The target is a discoidin domain-containing protein from an unclassified Croceitalea, or possibly one domain of it.

Target sequence: ASQSSTYGFGYASYAIDDNTNGTSPWSADLQHTQDNDYQPWWQIDLGNLSTIEEIIIYNRTDKLQQRLNNFYVFVSATPFDENQSLQDLIDDNNVVNQFFSGNAGLQETISMNIVGRYIRLQLDGNGPLHIAEFQVIGCGSTSSAFLYNIDSQISRLNSFDFIVFPVPSKQVFNLILPESFERKGVLFVTDINGKVVLKKNIESVYRENLQFELKNISNGVYNVILKQKEFSWRKQIILRK

Starting minibinder: QRYRISQAQLEALLRSNVAKVERMEIIRVFEDDRGVLALKVTVYYISADGKERSISGPVRIEPID

Predicted complex (target, then binder):
């Protein structure tokens, strides 16, 4: 284990020594960063890729429990760079994160079902970061019937909104038609003043990826607008050749 | 080419103990390390203990014919 800084005898290894007594860094039972550490972090390498099912965080038990607040838990298959900012981790496409707003209790249990190896706990704010114990539980679930029971809720999430990519684009962009699109519509691309620079009639089906080329158009911000009857969808793109 | 979101990838982000899935926000589209299209998403849900939660991560999309 490692952490962004250490206050007193609050070593990073105390978070994984199976001792949930979280009273003080001076008692050798509490992981602890420096008081003025900005967005402090603690992390562990599990040694191998594992399916992570639960993370259990034990807060300090004596006082100042409210210092564990507004935090992220990041899970990655590849190592974290010690120089990565909090925002770099949030923006990393391949890093899973879960955000917890407000104050943590004495124990927080975090449920997931993802494959990872490296886990980082990081505050979104000023430190210090201190925890009594951090436990990772994976593999061997007998809950397959429960996963089946949420299938209809997950199916609702497979309803695409209007997606336009890449952003920024050099000359060609793609769009994926939204779930509610019904066969025929019109695509407009406009500049920031509303001047139309591309107009195309669309006859296609939802979720279809369509590709368009913007020839002889200057760099800048444009709106991609899909219209069908009284409905419209709009996304901004950036053209940068 | 049409696409759908992999049900298995959505399930990998969400624990089966979810009480209610509220919504999903698509942050961006990207290609993963194998050249496959994926979405970075945030899913907002209510956990079994009644608390509001969110989780963000990649889900692959797959072509359909």
């Amino acid at each position: 284990a490692s952490q962004s800084s250490t206050y007193g005898f609050g070593y990073a290894s105390y978070a994984i020594d199976d001792n949930t007594n979280g009273t003080s860094p001076w008692s050798a039972d509490l992981q602890h960063t420096q008081d003025n550490d900005y967005q402090p972090w603690w992390q562990i390498d599990l040694g191998n890729l594992s399916t992570i099912e639960e993370i259990i965080i034990y807060n300090r038990t004596d006082k100042l429990q409210q210092r564990l607040n507004n935090f992220y838990v990041f899970v990655s298959a590849t190592p974290f760079d010690e120089n990565q900012s909090l925002q770099d981790l949030i923006d990393d496409n391949n890093v899973v994160n879960q955000f917890f707003s407000g104050n943590a209790g004495l124990q927080e249990t975090i449920s997931m079902n993802i494959v990872g190896r490296y886990i980082r706990l990081q505050l979104d704010g000023n430190g210090p970061l201190h925890i009594a114990e951090f436990q990772v539980i994976g593999c061997g679930s007998t809950s397959s019937a429960f996963l089946y029971n949420i299938d209809s809720q997950i199916s609702r999430l497979n309803s695409f909104d209007f997606i336009v990519f890449p952003v920024p684009s050099k000359q060609v962009f793609n769009l994926i038609l939204p779930e509610s699109f019904e066969r025929k519509g019109v695509l407009f691309v406009t500049d920031i003043n509303g001047k139309v620079v591309l107009k195309k009639n669309i006859e296609s089906v939802y979720r279809e990826n369509l590709q368009f080329e913007l020839k002889n158009i200057s760099n800048g911000v444009y709106n991609v607008i899909l219209k069908q009857k009284e409905f419209s969808w709009r996304k901004q793109i950036i053209l940068r050749k | 080419q049409r696409y759908r979101i992999s049900q298995a990838q959505l399930e990998a982000l969400l624990r089966s103990n979810v009480a209610k899935v509220e919504r999903m926000e698509i942050i961006r589209v990207f290609e993963d390390d194998r050249g496959v299209l994926a979405l970075k998403v945030t899913v907002y849900y209510i956990s079994a203990d009644g608390k509001e939660r969110s989780i963000s991560g990649p889900v692959r999309i797959e072509p359909i014919d």

All structures and outcomes here were computed rather than measured, so every statement about binding is a prediction from a model of the interface.

The first variant was Leu13→Phe/Asn17→Tyr/Gly57→Trp. The binder's helical Leu13 had rested on target Val96, loop residue Asn17 had no regular partner, and Gly57, in the fourth strand, had grazed target Val95 and Val96. It ranked worse than the starting design, which remained the current lead. The model could not place it reliably on the target. Three new aromatic rings may have been too much bulk, but none could be singled out.

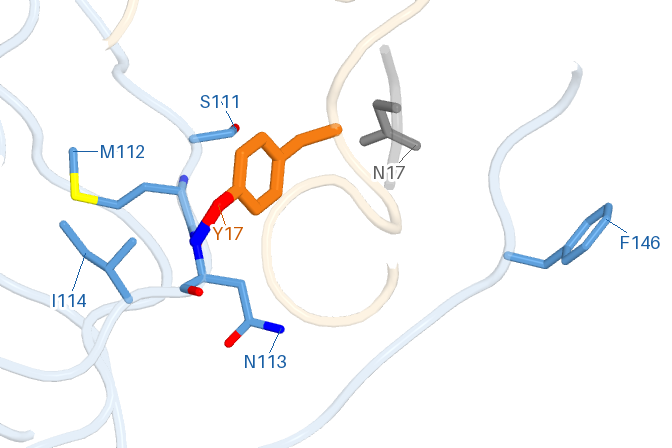
Asn17→Tyr near target Ser111, Met112, Asn113, Ile114 and Phe146, with the old side chain gray, the new one orange and target residues blue. Dashes in these pictures mark polar contacts in a single prediction; some don't hold up in repeat predictions, and the text doesn't count them.

Ile55→Val removed one carbon from a side chain in the binder's fourth strand that had leaned on target Val96. Predicted affinity was higher, and this variant became the current lead. Valine only brushed target Val96, Asn97 and Gln98, while the neighboring binder Ser54 gained a hydrogen bond involving the backbone with target Gln98. The smaller side chain probably let the two strands settle together, even though binder Asp49 now lay near the like-charged target Glu108.

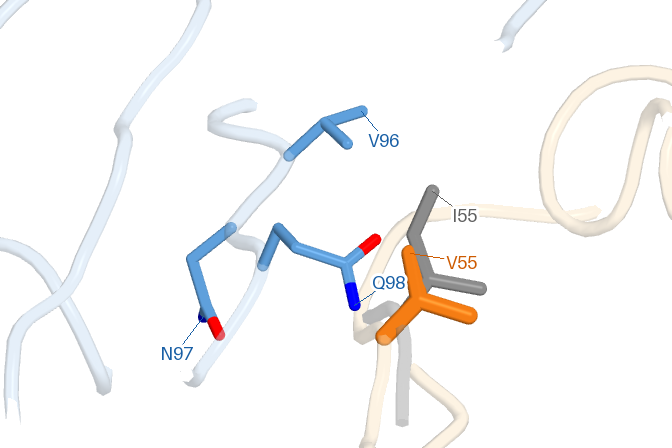
Ile55→Val beside target Val96, Asn97 and Gln98.

Next came Val21→Ile/Tyr45→Phe. In the binder's second strand, Val21 had lain against target Gln153 and Leu157, with backbone hydrogen bonds to Gln153 and Arg156; in the third, Tyr45 had hydrogen-bonded to target Gln98. The pair ranked better and was carried forward. Ile21 gave up the bond to Arg156 but reached target Ile150 and Ile154 as well, and Phe45 lay against Gln98 without a hydrogen bond. Fuller coverage of the greasy face of the target helix was a plausible reason, though the two swaps could not be separated.

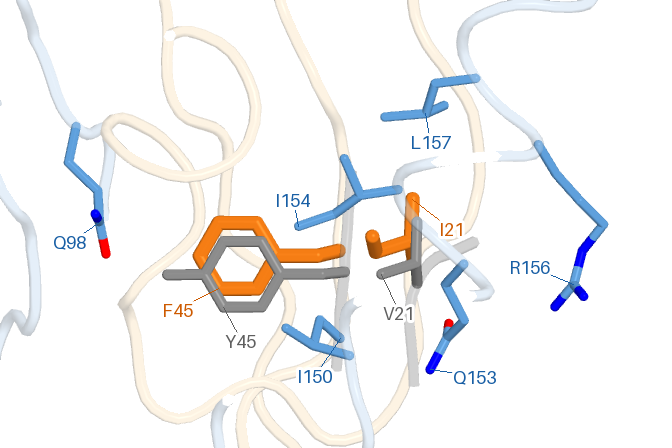
Val21→Ile/Tyr45→Phe with target Gln98, Ile150, Gln153, Ile154, Arg156 and Leu157.

In Phe30→Trp/Leu39→Trp/Ile64→His, the binder's strand residues Phe30 and Leu39 had contacted target Asn93 and Ile163, respectively, and Ile64, near the C-terminus, had skimmed target Arg207. This variant ranked far worse than the current lead. Trp30 stayed on Asn93, Trp39 met target Phe160 and Ile176 instead of Ile163, and His64 found no lasting partner. Binder Tyr3 lost its hold on target Ile176 and Arg207, so the large ring at 39 may have displaced the N-terminal segment.

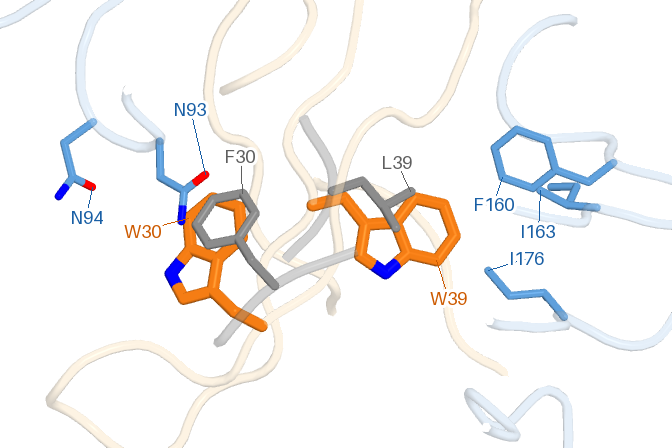
Leu39→Trp and Phe30→Trp with target Asn93, Asn94, Phe160, Ile163 and Ile176.

Arg2→Met/Arg15→Gly/Lys20→Arg changed three basic binder residues. Arg2, in the N-terminal loop, had lain along target Val205, Arg207 and Glu208 and hydrogen-bonded to Tyr206. Arg15, just past the helix, had covered target Ser111 and Met112, and Lys20, in the second strand, had hardly reached target Gln153. The result ranked better and took over as the current lead. The swapped residues themselves did little: Met2 had no consistent contact, and Gly15 and Arg20 made only glancing ones. However, binder Arg4 gained a salt bridge to target Glu179, Gln7 met target Ile154, and Ser16 formed a backbone hydrogen bond with target Ser111. The benefit seemed indirect, perhaps because glycine let its loop approach more closely.

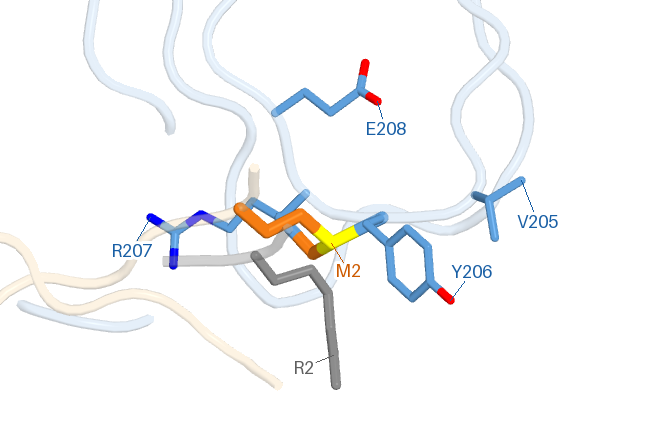
Arg2→Met near target Val205, Tyr206, Arg207 and Glu208.

Arg4→Trp, in the binder's first strand, replaced the residue paired with target Glu179. Predicted affinity was far lower. The tryptophan engaged nothing consistently and the binder moved on the target, losing the backbone hydrogen bond between its Ile5 and target Asn158 and the contacts of its Gln7 and Leu10 with target Ile154. A bulky neutral ring apparently suited this acidic loop poorly.

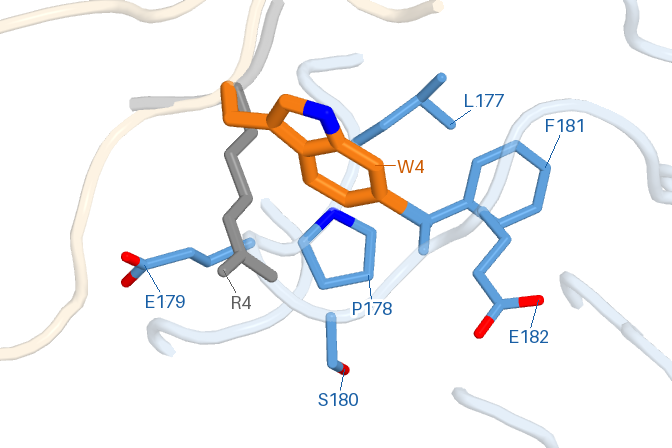
Arg4→Trp near target Leu177 through Glu182, with the old binder laid onto the new pose.

With Phe45→Leu, the binder exchanged the third-strand ring that lay against target Gln98 for an aliphatic side chain. It ranked worse. Leucine did not maintain contact with the target, and although binder Val55 now pressed on Gln98, that evidently did not compensate. The reach and flat face of a ring probably mattered here.

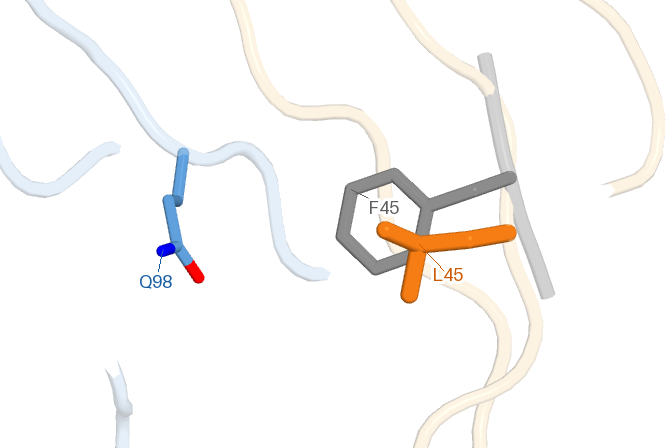
Phe45→Leu beside target Gln98.

Ala48→Glu/Val55→Leu/Ser56→Trp involved a binder loop alanine touching target Phe146, the valine lightly contacting target Val96 to Gln98, and a serine whose backbone paired with target Asn97. The variant ranked far worse, and no trustworthy binding arrangement emerged. A charge next to a phenyl ring or extra bulk along the paired strands could each have been responsible.

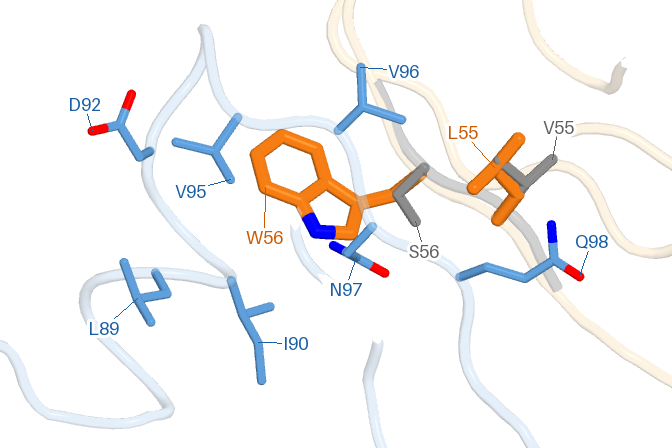
Ser56→Trp and Val55→Leu near target Leu89, Ile90, Asp92 and Val95 through Gln98, with the variant laid onto the earlier design's pose.

Leu13→Phe was then tried alone, enlarging the binder helix residue that sat on target Val96. Against the current lead, predicted affinity was much lower. The ring still touched Val96, but the binder was repositioned: its Leu14 and Ile21 left target Ile154, and its Arg4 left target Glu179. Phenylalanine seemed to fit only at the expense of contacts elsewhere.

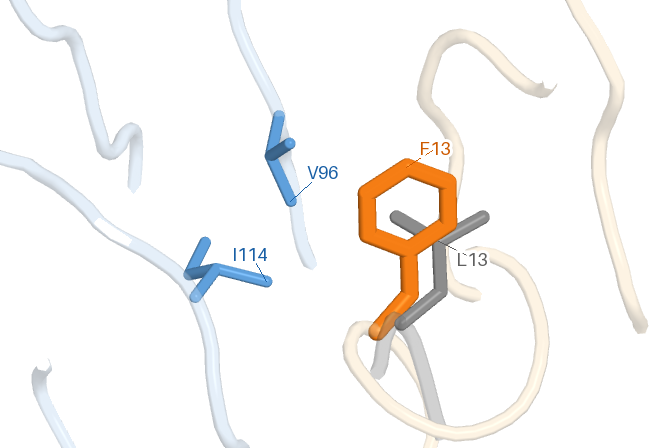
Leu13→Phe with target Val96 and Ile114, the old binder laid onto the new pose.

Val55→Ile restored the starting residue in the binder's fourth strand, where valine had been just within reach of target Val96, Asn97 and Gln98. This ranked far worse. Isoleucine made firmer contact with Val96 and Gln98, but binder Phe45 and Arg53 both lost Gln98, and the Arg4 salt bridge disappeared. As in the earlier comparison, valine came out ahead, suggesting that the extra carbon interfered with the neighbors' contacts.

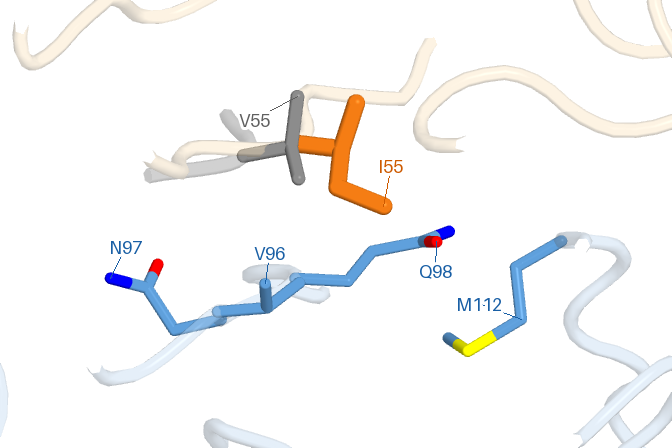
Val55→Ile with target Val96, Asn97, Gln98 and Met112.

Three binder strand positions changed in Arg4→His/Ile5→Val/Ser54→Gln. Arg4 had formed the salt bridge to target Glu179, Ile5 a backbone hydrogen bond to target Asn158, and Ser54 a backbone pairing with target Phe99. Predicted affinity fell a long way. Gln54 kept the pairing and added side-chain contact with Phe99, but His4 had no stable partner and Val5 only grazed target Phe160. The binder shifted, and its Gln7, Leu10 and Leu14 came off target Ile154. The resemblance to Arg4→Trp pointed toward the N-terminal swaps, without proving it.

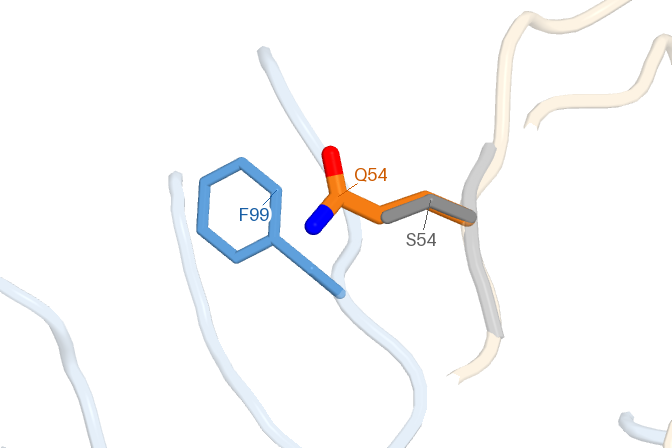
Ser54→Gln beside target Phe99, with the old binder laid onto the new pose.

Gln7→Trp/Glu52→Asn/Ser54→Val altered a binder helix residue resting on target Ile154 and two fourth-strand residues that made backbone hydrogen bonds with target Ser101 and Phe99. It too ranked far worse. Val54 preserved its pairing, Asn52 scarcely reached Ser101, and Trp7 moved to target Leu157. In the altered pose, binder Leu10 and Leu14 lost Ile154 and Ile5 lost target Asn158. The tryptophan may have pushed the helices out of alignment, although it was not tested alone.

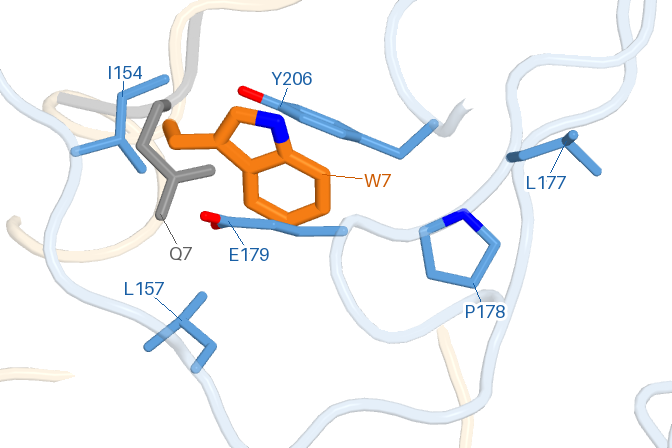
Gln7→Trp near target Ile154, Leu157, Leu177, Pro178, Glu179 and Tyr206, with the old binder laid onto the new pose.

The single swap Arg28→Phe fell in the binder's second strand, where arginine had made a salt bridge to target Asp91 and hydrogen bonds to that residue's backbone and to Asn93. Predicted affinity was far lower. Phenylalanine merely brushed Asn93, and binder Lys40 lost its contacts with target Asn93 and Val95 while picking up the backbone of Ile90. This polar, acidic loop appeared to need a charged hydrogen-bond donor, which a phenyl ring could not supply.

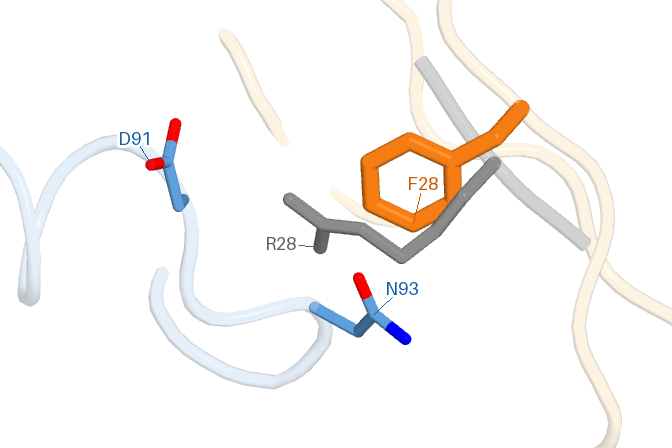
Arg28→Phe with target Asp91 and Asn93.

Glu52→Gln/Ser56→Gly changed two fourth-strand binder residues that had made backbone hydrogen bonds with target Ser101 and Asn97. The ranking was essentially unchanged, and the current lead was kept. Both bonds survived, as one might expect of interactions made through the main chain. The Arg4 salt bridge to target Glu179 vanished here too, so its loss alone was unlikely to explain the large drops in other variants.

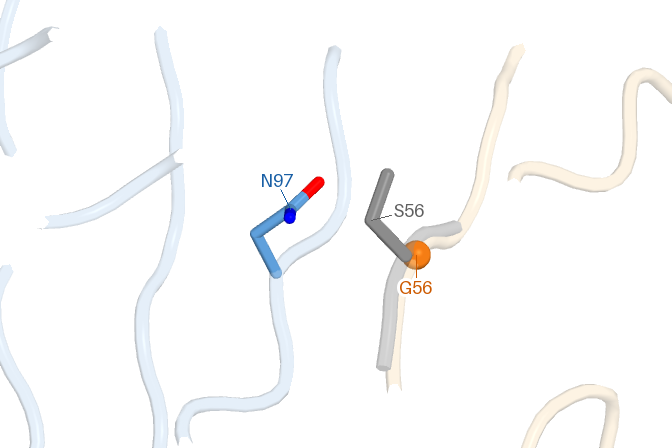
Ser56→Gly beside target Asn97.

Leu13→Ile kept the size of the binder helix residue on target Val96 but moved its branch point. The variant ranked far worse. Ile13 touched target Ile114 as well as Val96, yet binder Ile21 lost target Ile154 and the Arg4 salt bridge broke. Taken with the phenylalanine result, this suggested that leucine's particular shape mattered; a beta-branched residue is also less comfortable in a helix.

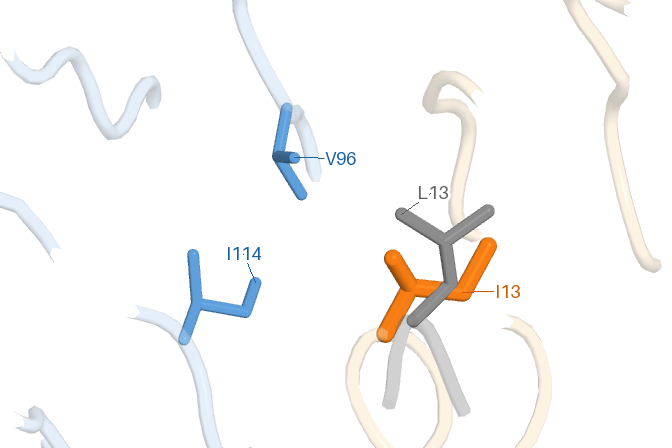
Leu13→Ile with target Val96 and Ile114.

Leu10→Ala/Lys51→Ala shortened a binder helix residue lying against target Ile154 and a fourth-strand lysine paired with target Glu108. A large drop in predicted affinity followed. Ala10 no longer held contact with the target, Ala51 only skimmed target Phe100, and the binder changed position, losing the hydrogen bond from its Ser16 to target Ser111 and the Arg4 salt bridge. Either the missing hydrophobic contact or the missing charge could have loosened it.

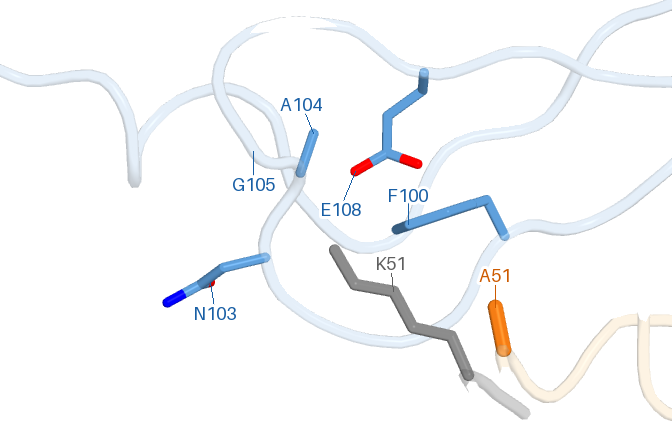
Lys51→Ala near target Phe100, Asn103, Ala104, Gly105 and Glu108.

In Phe45→Tyr/Lys51→Glu/Ile64→Arg, binder Phe45 had lain on target Gln98, Lys51 had paired with target Glu108, and Ile64 had been without a regular partner. The combination ranked far worse. Tyr45 kept the contact with Gln98 and added a hydrogen bond, but binder Arg53 lost its own bond to that residue. Glu51 made no persistent contact, and Arg64 only just reached target Glu179, which binder Arg4 released. Reversing the charge near Glu108 was a reasonable suspect, though not an isolated one.

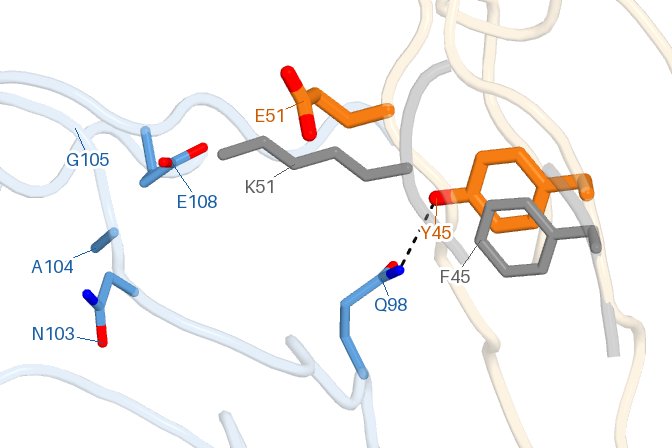
Lys51→Glu and Phe45→Tyr with target Gln98, Asn103, Ala104, Gly105 and Glu108.

The best design overall was therefore the one carrying Arg2→Met/Arg15→Gly/Lys20→Arg/Val21→Ile/Tyr45→Phe/Ile55→Val. It ranked far better than the start, and its interface was predicted with confidence.

Final minibinder: QMYRISQAQLEALLGSNVARIERMEIIRVFEDDRGVLALKVTVYFISADGKERSVSGPVRIEPID

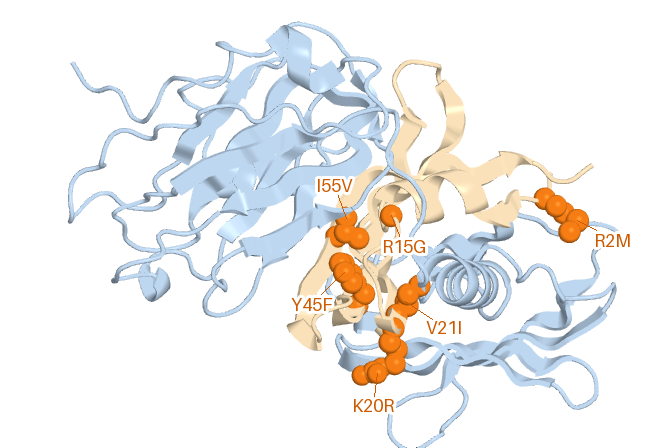
The whole final complex, with the target pale blue, the binder pale orange and side chains that differ from the start shown as orange spheres.

The predictions favored a binder that covered the target's helical Ile154 and Leu157 with medium-sized aliphatic side chains, notably Leu10, Leu14 and Ile21, and placed leucine, rather than phenylalanine or isoleucine, at 13 against target Val96. They also favored backbone bonding from binder positions 52, 54 and 56 to target Ser101, Phe99 and Asn97, with a compact valine at 55 and an aromatic ring at 45 over target Gln98. Around these contacts, the preferred design met acidic target residues with positive charges: Arg28 at Asp91, Arg4 near Glu179, and Lys51 and Arg53 at Glu108, with single swaps supporting the first two. The changes to avoid, by these predictions, were removing those charges and adding bulk that disturbed neighboring contacts. Every variant that introduced a tryptophan ranked worse, and a new contact at the swapped residue seldom paid if the binder lost its hold on target Ile154.